# Designing a minibinder for a glycine cleavage H protein

The target is the lipoate-binding H protein of the glycine cleavage system from Levilactobacillus. Its site combines a strand around Leu14, hydrophobic side chains such as Val22 and Leu71, and scattered aspartates.

Target sequence: MIDRLETSADALWLTPQAPGIVRLGFADNGRELVGPVKHLTWQTQTGRVNLGDPFLMVEGTKETIVLRFPLAGRIKQINPDLVAHPEWLDTHNDARDWMVDLDDE

The starting binder, of 74 residues: QNYYANGKYPEVTIEFELPGGRKVKLTRGPDGFNVLPDGALITVKEFLKALAEFEKILEPVDKEYAKKLKKLNQ

Here is the predicted structure of the unmutated complex.
Amino acid sequence: MIDRLETSADALWLTPQAPGIVRLGFADNGRELVGPVKHLTWQTQTGRVNLGDPFLMVEGTKETIVLRFPLAGRIKQINPDLVAHPEWLDTHNDARDWMVDLDDE
Amino acid sequence: QNYYANGKYPEVTIEFELPGGRKVKLTRGPDGFNVLPDGALITVKEFLKALAEFEKILEPVDKEYAKKLKKLNQ
């Protein structure tokens, strides 16, 4: 199991979603590291977060990683469908492989 | 010559220095932006500010990329 902030930062993409809102999702480097995704476990789903706080454990066929926030902010929402569809992280699709929206509050 | 290797947008990385001397690297790729925390604490507000500066820097790069793509499709 890998649980390092630098590995998490490499595994995540960031996109401005709306004024003051950044969306985090699963990048190709993360897909390459874990392999096909089998299971997901939320570590943090609400509240204010700081750099390095854990938010999602990703169990793949090759590796298990714990994703940590690369930004400080407040969780506006999570992707509520990911736990039921871990395979959505196996390909890049912006509508499916997003994980968390953070706002600047 | 395939300008879109593997069908992906070319990656561009720029390093910014934030107030207080903190550094952050922004990489734009086909999945979105990636930020590597270089020991610096960064907030959503700081990221969006850095992104706005990054996009100003990338405007001429993006125009040149679009010109090359048009030539390859002739």

All structures and outcomes here are computed, and none has been confirmed by experiment. Each variant is made from, and compared with, the best design so far, called the reference.

## The third strand and first helix

What does V35P/L41Y/K45H/F47W do to binding?

Prediction: it leaves binding about unchanged, so the start remains the reference. In the start, binder Val35 and Phe47 rest on target Leu14, and binder Leu41 on target Leu51. Proline removes a strand's backbone hydrogen-bond donor and tryptophan needs extra room, but the variant's placement is too uncertain to show what either does.

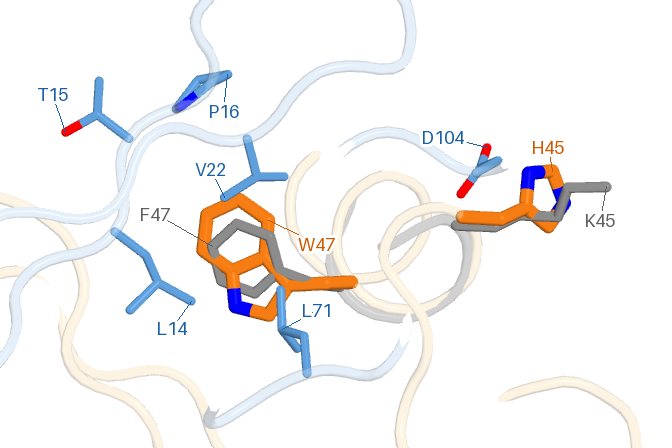
F47W and K45H near target Leu14, Val22, Leu71 and Asp104, with old side chains gray, new ones orange and target residues blue. Throughout, dashed lines are the polar contacts of just the one model drawn; the text counts only contacts that most of the models share.

Is the F33I/L36F/T43E/F47V variant going to bind the target worse?

Prediction: no, about equally, and it is set aside. Binder Ile33 keeps the backbone hydrogen bond to target Leu14. The smaller Val47 holds target Leu71 but loses Leu14 and Val22, while binder Phe36 settles against target Asp10. Gains and losses may cancel.

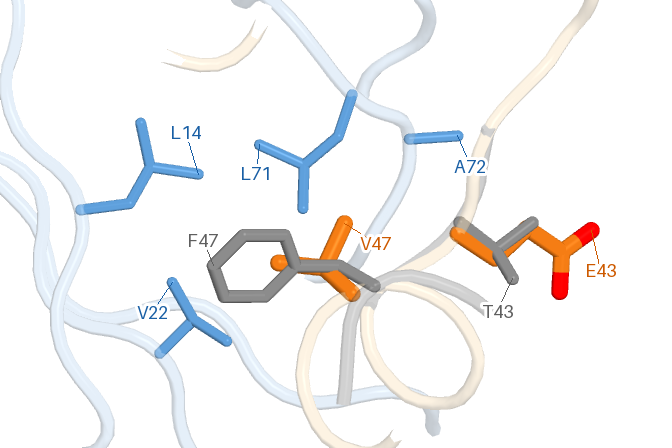
F47V and T43E with target Leu14, Val22, Leu71 and Ala72.

Could you say whether N34T/V35I/L41S/K45S is a favourable change?

Prediction: yes, strongly favourable, and it becomes the reference. Binder Lys45 only grazed target Asp104, whereas Ser45 hydrogen-bonds to it through both backbone and side chain. Binder Ile35 adds target Pro70 to its Leu14 contact, Ser41 still meets target Leu51, and Thr34 gives up bonds to the target backbone. Serine suits an aspartate partner, but no single mutation can be credited.

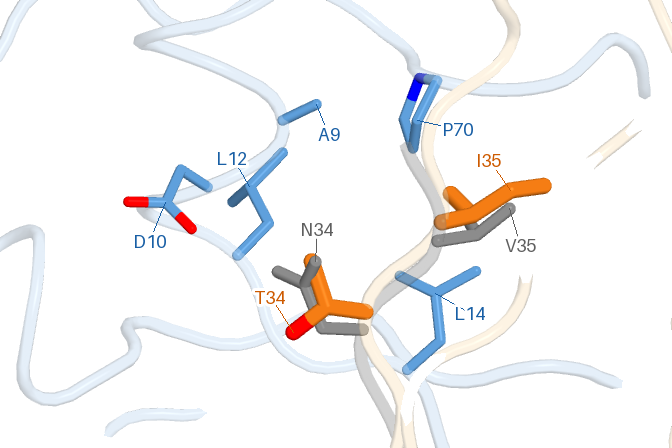
N34T and V35I with target Ala9, Asp10, Leu12, Leu14 and Pro70.

How does F33P/P37G/V44L/L51I affect binding?

Prediction: it impairs binding greatly, and no reliable pose emerges. Binder Phe33 pairs its backbone with target Leu14, and proline, lacking an amide hydrogen, may break that pairing. Leucine may also crowd the spot where binder Val44 meets target Val22 and Leu102.

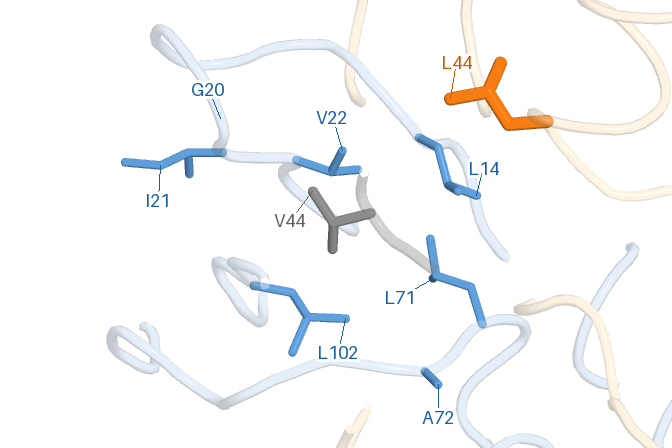
V44L laid onto the earlier pose, with target Val22, Leu71, Ala72 and Leu102.

Will the F33L variant bind worse?

Prediction: yes, worse. The binder shifts, and Leu33 pairs with the backbone of target Glu6 instead of Leu14, packing against target Ile2 and Leu5. Binder Asp31 loses target Trp13 and Asp28. The new contacts apparently do not replace the old.

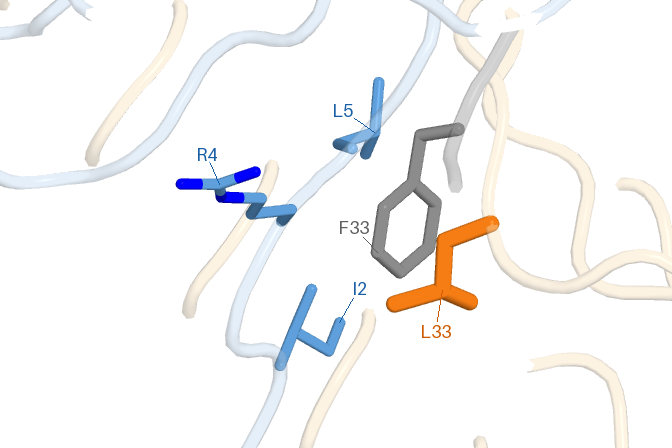
F33L with target Ile2, Arg4 and Leu5, the old binder laid onto the new pose.

## The turn and its neighbouring strands

Is G29K a favourable change?

Prediction: yes, strongly favourable, and it joins the reference. Binder Gly29 had no steady partner; Lys29 forms a salt bridge with target Asp10 and hydrogen-bonds to its backbone. The binder's Asn2 and Tyr3 also gain contacts, with target His92, Asp94 and Asp28. This lone mutation earns the credit, probably because a long, positive side chain complements an acidic surface.

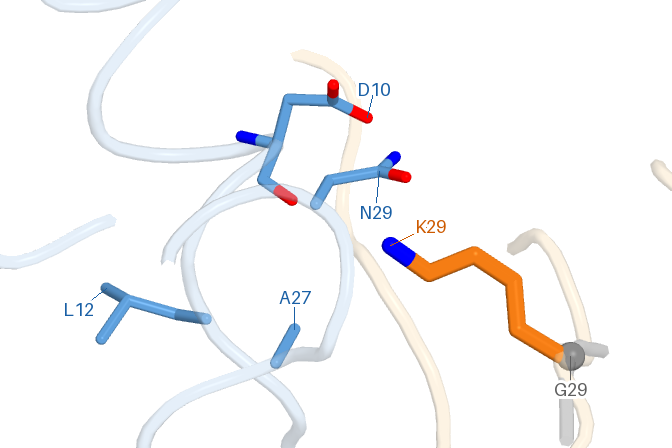
G29K with target Asp10, Leu12, Ala27 and Asn29.

What happens to binding with D31E/F47N?

Prediction: binding is greatly impaired, and the pose is uncertain. Binder Asp31 fits against target Trp13, Ala27 and His92, while Phe47 covers target Leu14, Val22 and Leu71. Asparagine is a poor partner for that oily patch, though the longer glutamate may share the blame.

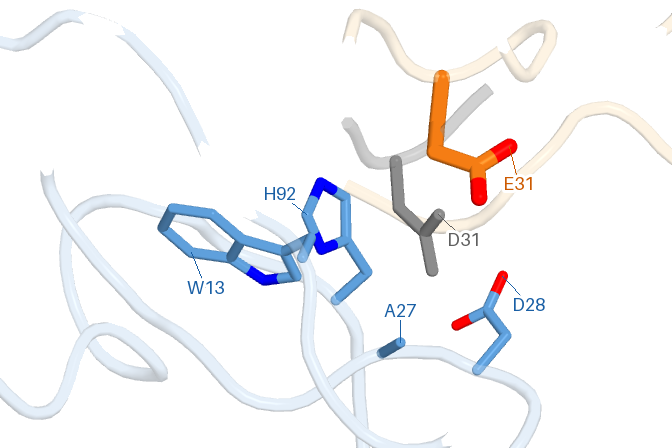
D31E laid onto the earlier pose, with target Trp13, Ala27, Asp28 and His92.

Is E11Q/P37A/D38A/S41A going to bind worse?

Prediction: yes, worse. Binder Pro37 lay against target Leu5 and Ala9, whereas Ala37 only brushes target Leu51, and the contacts of binder Asn2 and Tyr3 disappear. Binder positions 11 and 38 have no steady partner either way, and Ala41 keeps target Leu51. Losing proline's rigid ring may loosen the loop.

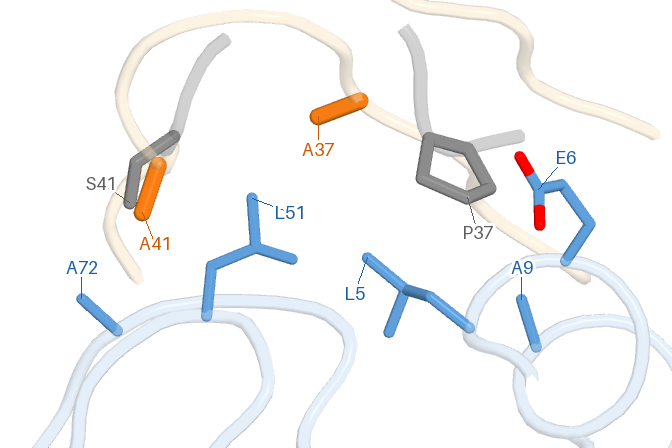
P37A and S41A with target Leu5, Ala9 and Leu51.

Would you call Q1I/G32A/I35E/S41W favourable?

Prediction: no, strongly unfavourable, with no dependable pose. Binder Ile35 sits on target Leu14 and Leu71, where glutamate would put a charge against hydrocarbon. Tryptophan also adds considerable bulk where binder Ser41 meets target Leu51. Either could contribute.

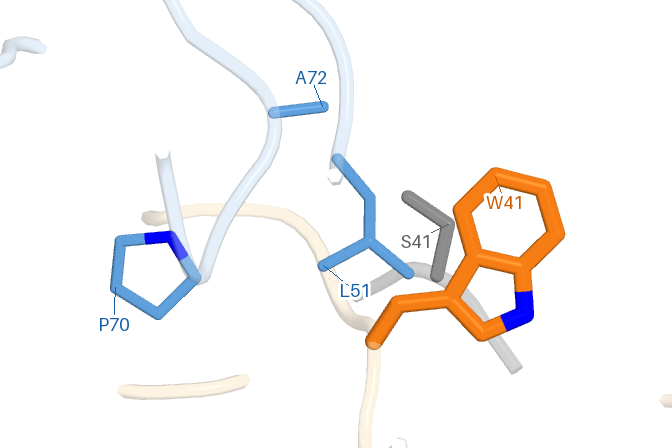
S41W with target Leu51, Pro70 and Ala72.

What does D31A/G32L do to binding?

Prediction: it impairs binding greatly. The binder slides: Ala31 trades target Trp13, Ala27, Asp28 and His92 for Leu5 and Glu6, and binder Leu32 also lands on Glu6. Alanine removes a repulsion from target Asp28, but the hydrogen bond to that residue's backbone goes too. Leucine may also be too large where binder Gly32 skimmed the target strand.

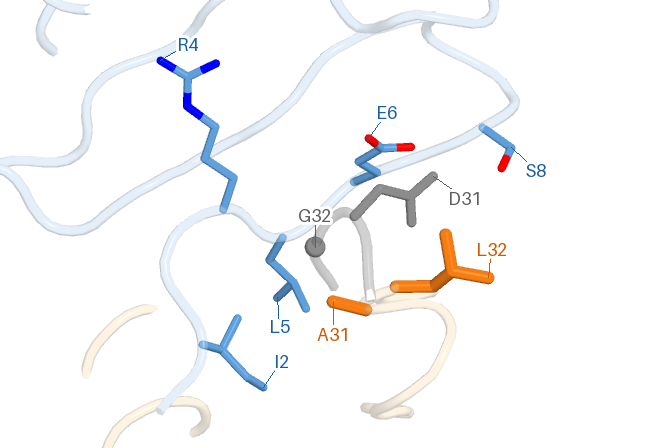
D31A and G32L with target Leu5 and Glu6, the old binder laid onto the new pose.

Will D31L/F33W/T34V/I42L bind the target worse?

Prediction: yes, far worse, and it cannot be placed reliably. In the reference, binder positions 31, 33, 34 and 42 hydrogen-bond to the backbones of target Asp28, Leu14, Leu12 and Ala72, respectively. Leu31 and Val34 lack polar side chains, which may undermine that network.

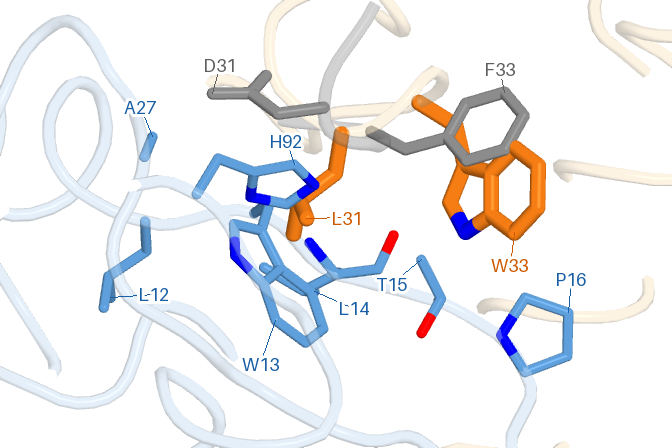
D31L and F33W laid onto the earlier pose, with target Trp13, Leu14 and His92.

Could you say whether F33H/D38A is favourable?

Prediction: yes, favourable, and it becomes the reference. The pose shifts so that binder His33 packs against target Trp13 and His92 and hydrogen-bonds to Asp94, while binder Thr34 takes over the backbone pairing with target Leu14. Binder Ala38 grazes target Leu5, Glu6 and Ala9, and the contacts of binder Asn2 and Tyr3 are lost. Histidine offers both a flat ring and a hydrogen-bond donor, though removing an acid near target Glu6 may also help.

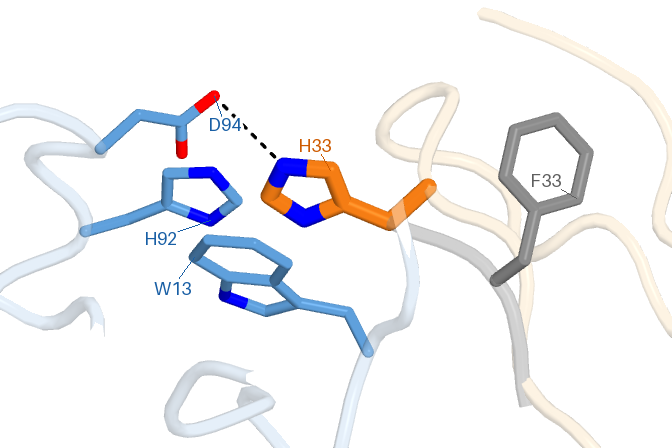
F33H with target Trp13, His92 and Asp94, the old binder laid onto the new pose.

How does D31E alone affect binding?

Prediction: it impairs binding. Binder Asp31 now merely lies near the like-charged target Asp28. Glu31 keeps that repulsion but reaches target Trp13, Ala27 and His92, and the binder slips back towards its earlier arrangement, with Lys29 bridging to target Asp10. Binder His33 loses target Trp13, His92 and Asp94, which seems to outweigh the gains.

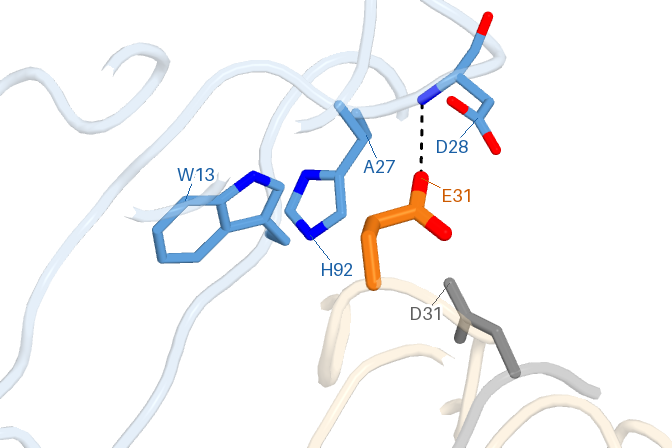
D31E with target Trp13, Ala27, Asp28 and His92, the old binder laid onto the new pose.

## The connecting loop and the helix face

Is the D31L/V44H variant going to bind worse?

Prediction: yes, far worse. Binder Leu31 has no steady partner. His44 keeps most of valine's neighbours and bonds to the backbone of target Gly20, but loses target Ile21 and the backbone hydrogen bond to Asp104. A larger, polar ring may fit this spot poorly, although the two mutations are not separated.

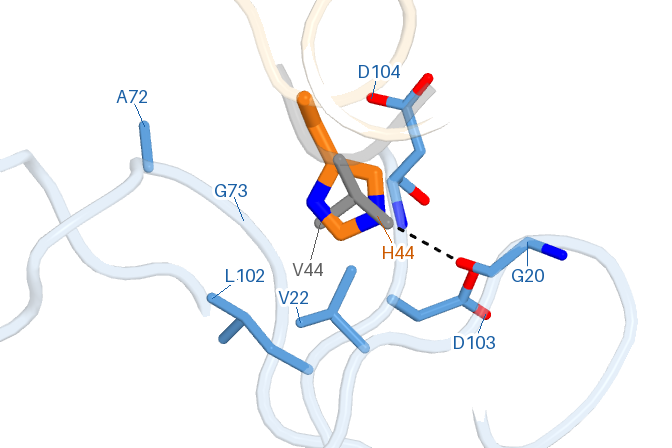
V44H with target Gly20, Val22, Leu102 and Asp104.

Is A38W a favourable change?

Prediction: no, strongly unfavourable. Binder Ala38 lightly touches target Leu5, Glu6 and Ala9, whereas Trp38 lies against target Pro16, Gln17 and Ala18 in a different pose altogether. The reference arrangement may have no room for so large and rigid a ring.

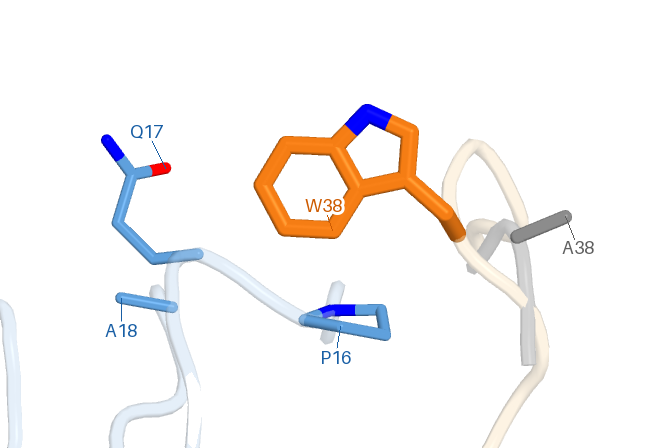
A38W with target Pro16, Gln17 and Ala18, the old binder laid onto the new pose.

What does A38M do to binding?

Prediction: it leaves binding about unchanged, so alanine stays. Binder Met38 only brushes target Leu5 and Ala9. Unlike tryptophan, flexible methionine can presumably bend out of the way, but its length buys no firm contact.

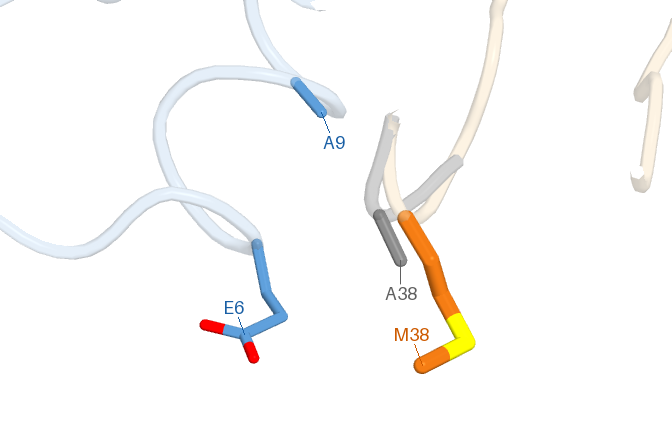
A38M with target Glu6 and Ala9.

Will D31E/L36F/S41E/T43Q bind worse?

Prediction: yes, worse. Binder Leu36 packs against target Leu14 and Pro70, while Phe36 meets Asp10 instead. Binder Glu41 gains contacts around target Leu51, but His33 loses its bond to target Asp94. D31E is already unfavourable alone, and surrendering hydrophobic packing may add to the cost.

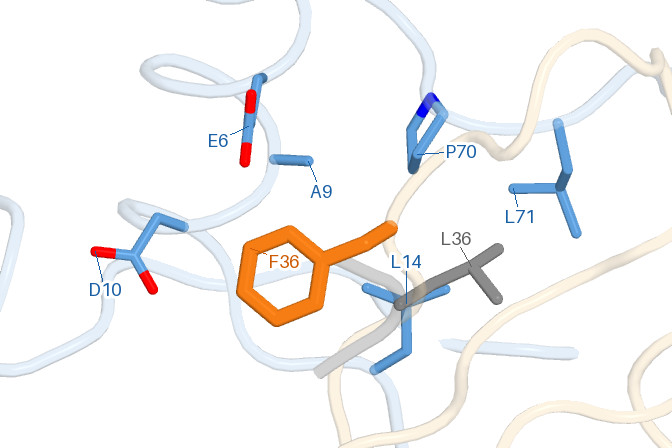
L36F with target Asp10, Leu14, Pro70 and Leu71.

Would you call L48Y favourable?

Prediction: no, strongly unfavourable. Binder Leu48 rests on target Pro16 and Gly20. Tyr48 keeps both, adds Ile21 and Val22, and hydrogen-bonds to the nearby target backbone. Yet binder His33 loses target Trp13 and His92, suggesting that extra bulk here unsettles a distant part of the interface. More local contact need not mean better predicted binding.

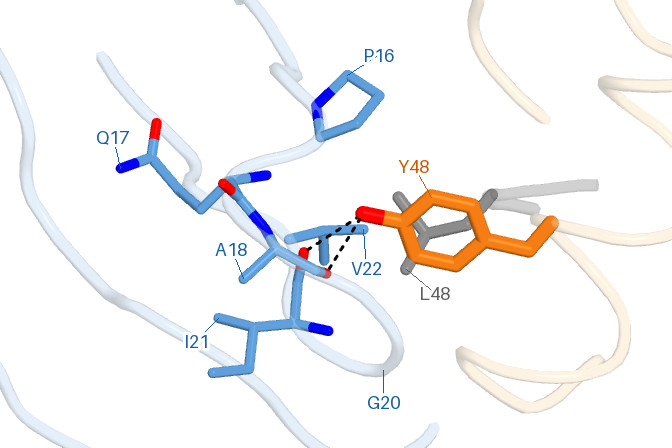
L48Y with target Pro16, Gln17, Ala18, Gly20, Ile21 and Val22.

## What this target wants from a binder

The best design carries G29K/F33H/N34T/V35I/D38A/L41S/K45S. It has a confidently modelled interface and is predicted to bind far better than the start.

Its sequence: QNYYANGKYPEVTIEFELPGGRKVKLTRKPDGHTILPAGASITVSEFLKALAEFEKILEPVDKEYAKKLKKLNQ

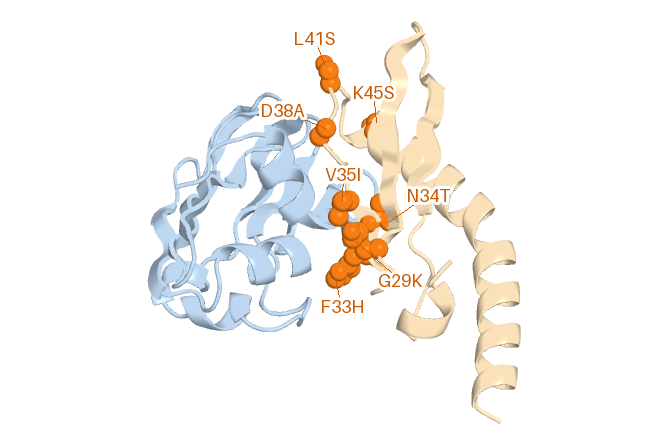
The final complex, with the target pale blue, the binder pale orange and side chains that differ from the start as orange spheres.

The predictions favour backbone pairing from binder Thr34, Ala40 and Ile42 to target Leu14, Pro70 and Ala72, respectively. Around it belong hydrophobic side chains: binder Leu36 and Phe47 over target Leu14, compact Val44 against target Val22 and Leu102, and binder Leu48 and Leu51 on target Pro16.

At the edges, the predictions favour hydrogen-bond donors facing acids, with binder His33 at target Asp94 and binder Ser45 at target Asp104, though both arrived alongside other mutations. Lysine at binder position 29 gives a large predicted gain, but its salt bridge is not among the final pose's contacts.

They disfavour bulky aromatics at binder positions 38 and 48, leucine at 33, and glutamate at 31, where no replacement tried improves on aspartate despite the like charge nearby. Above all, they disfavour gaining contacts in one place at the expense of the fit elsewhere.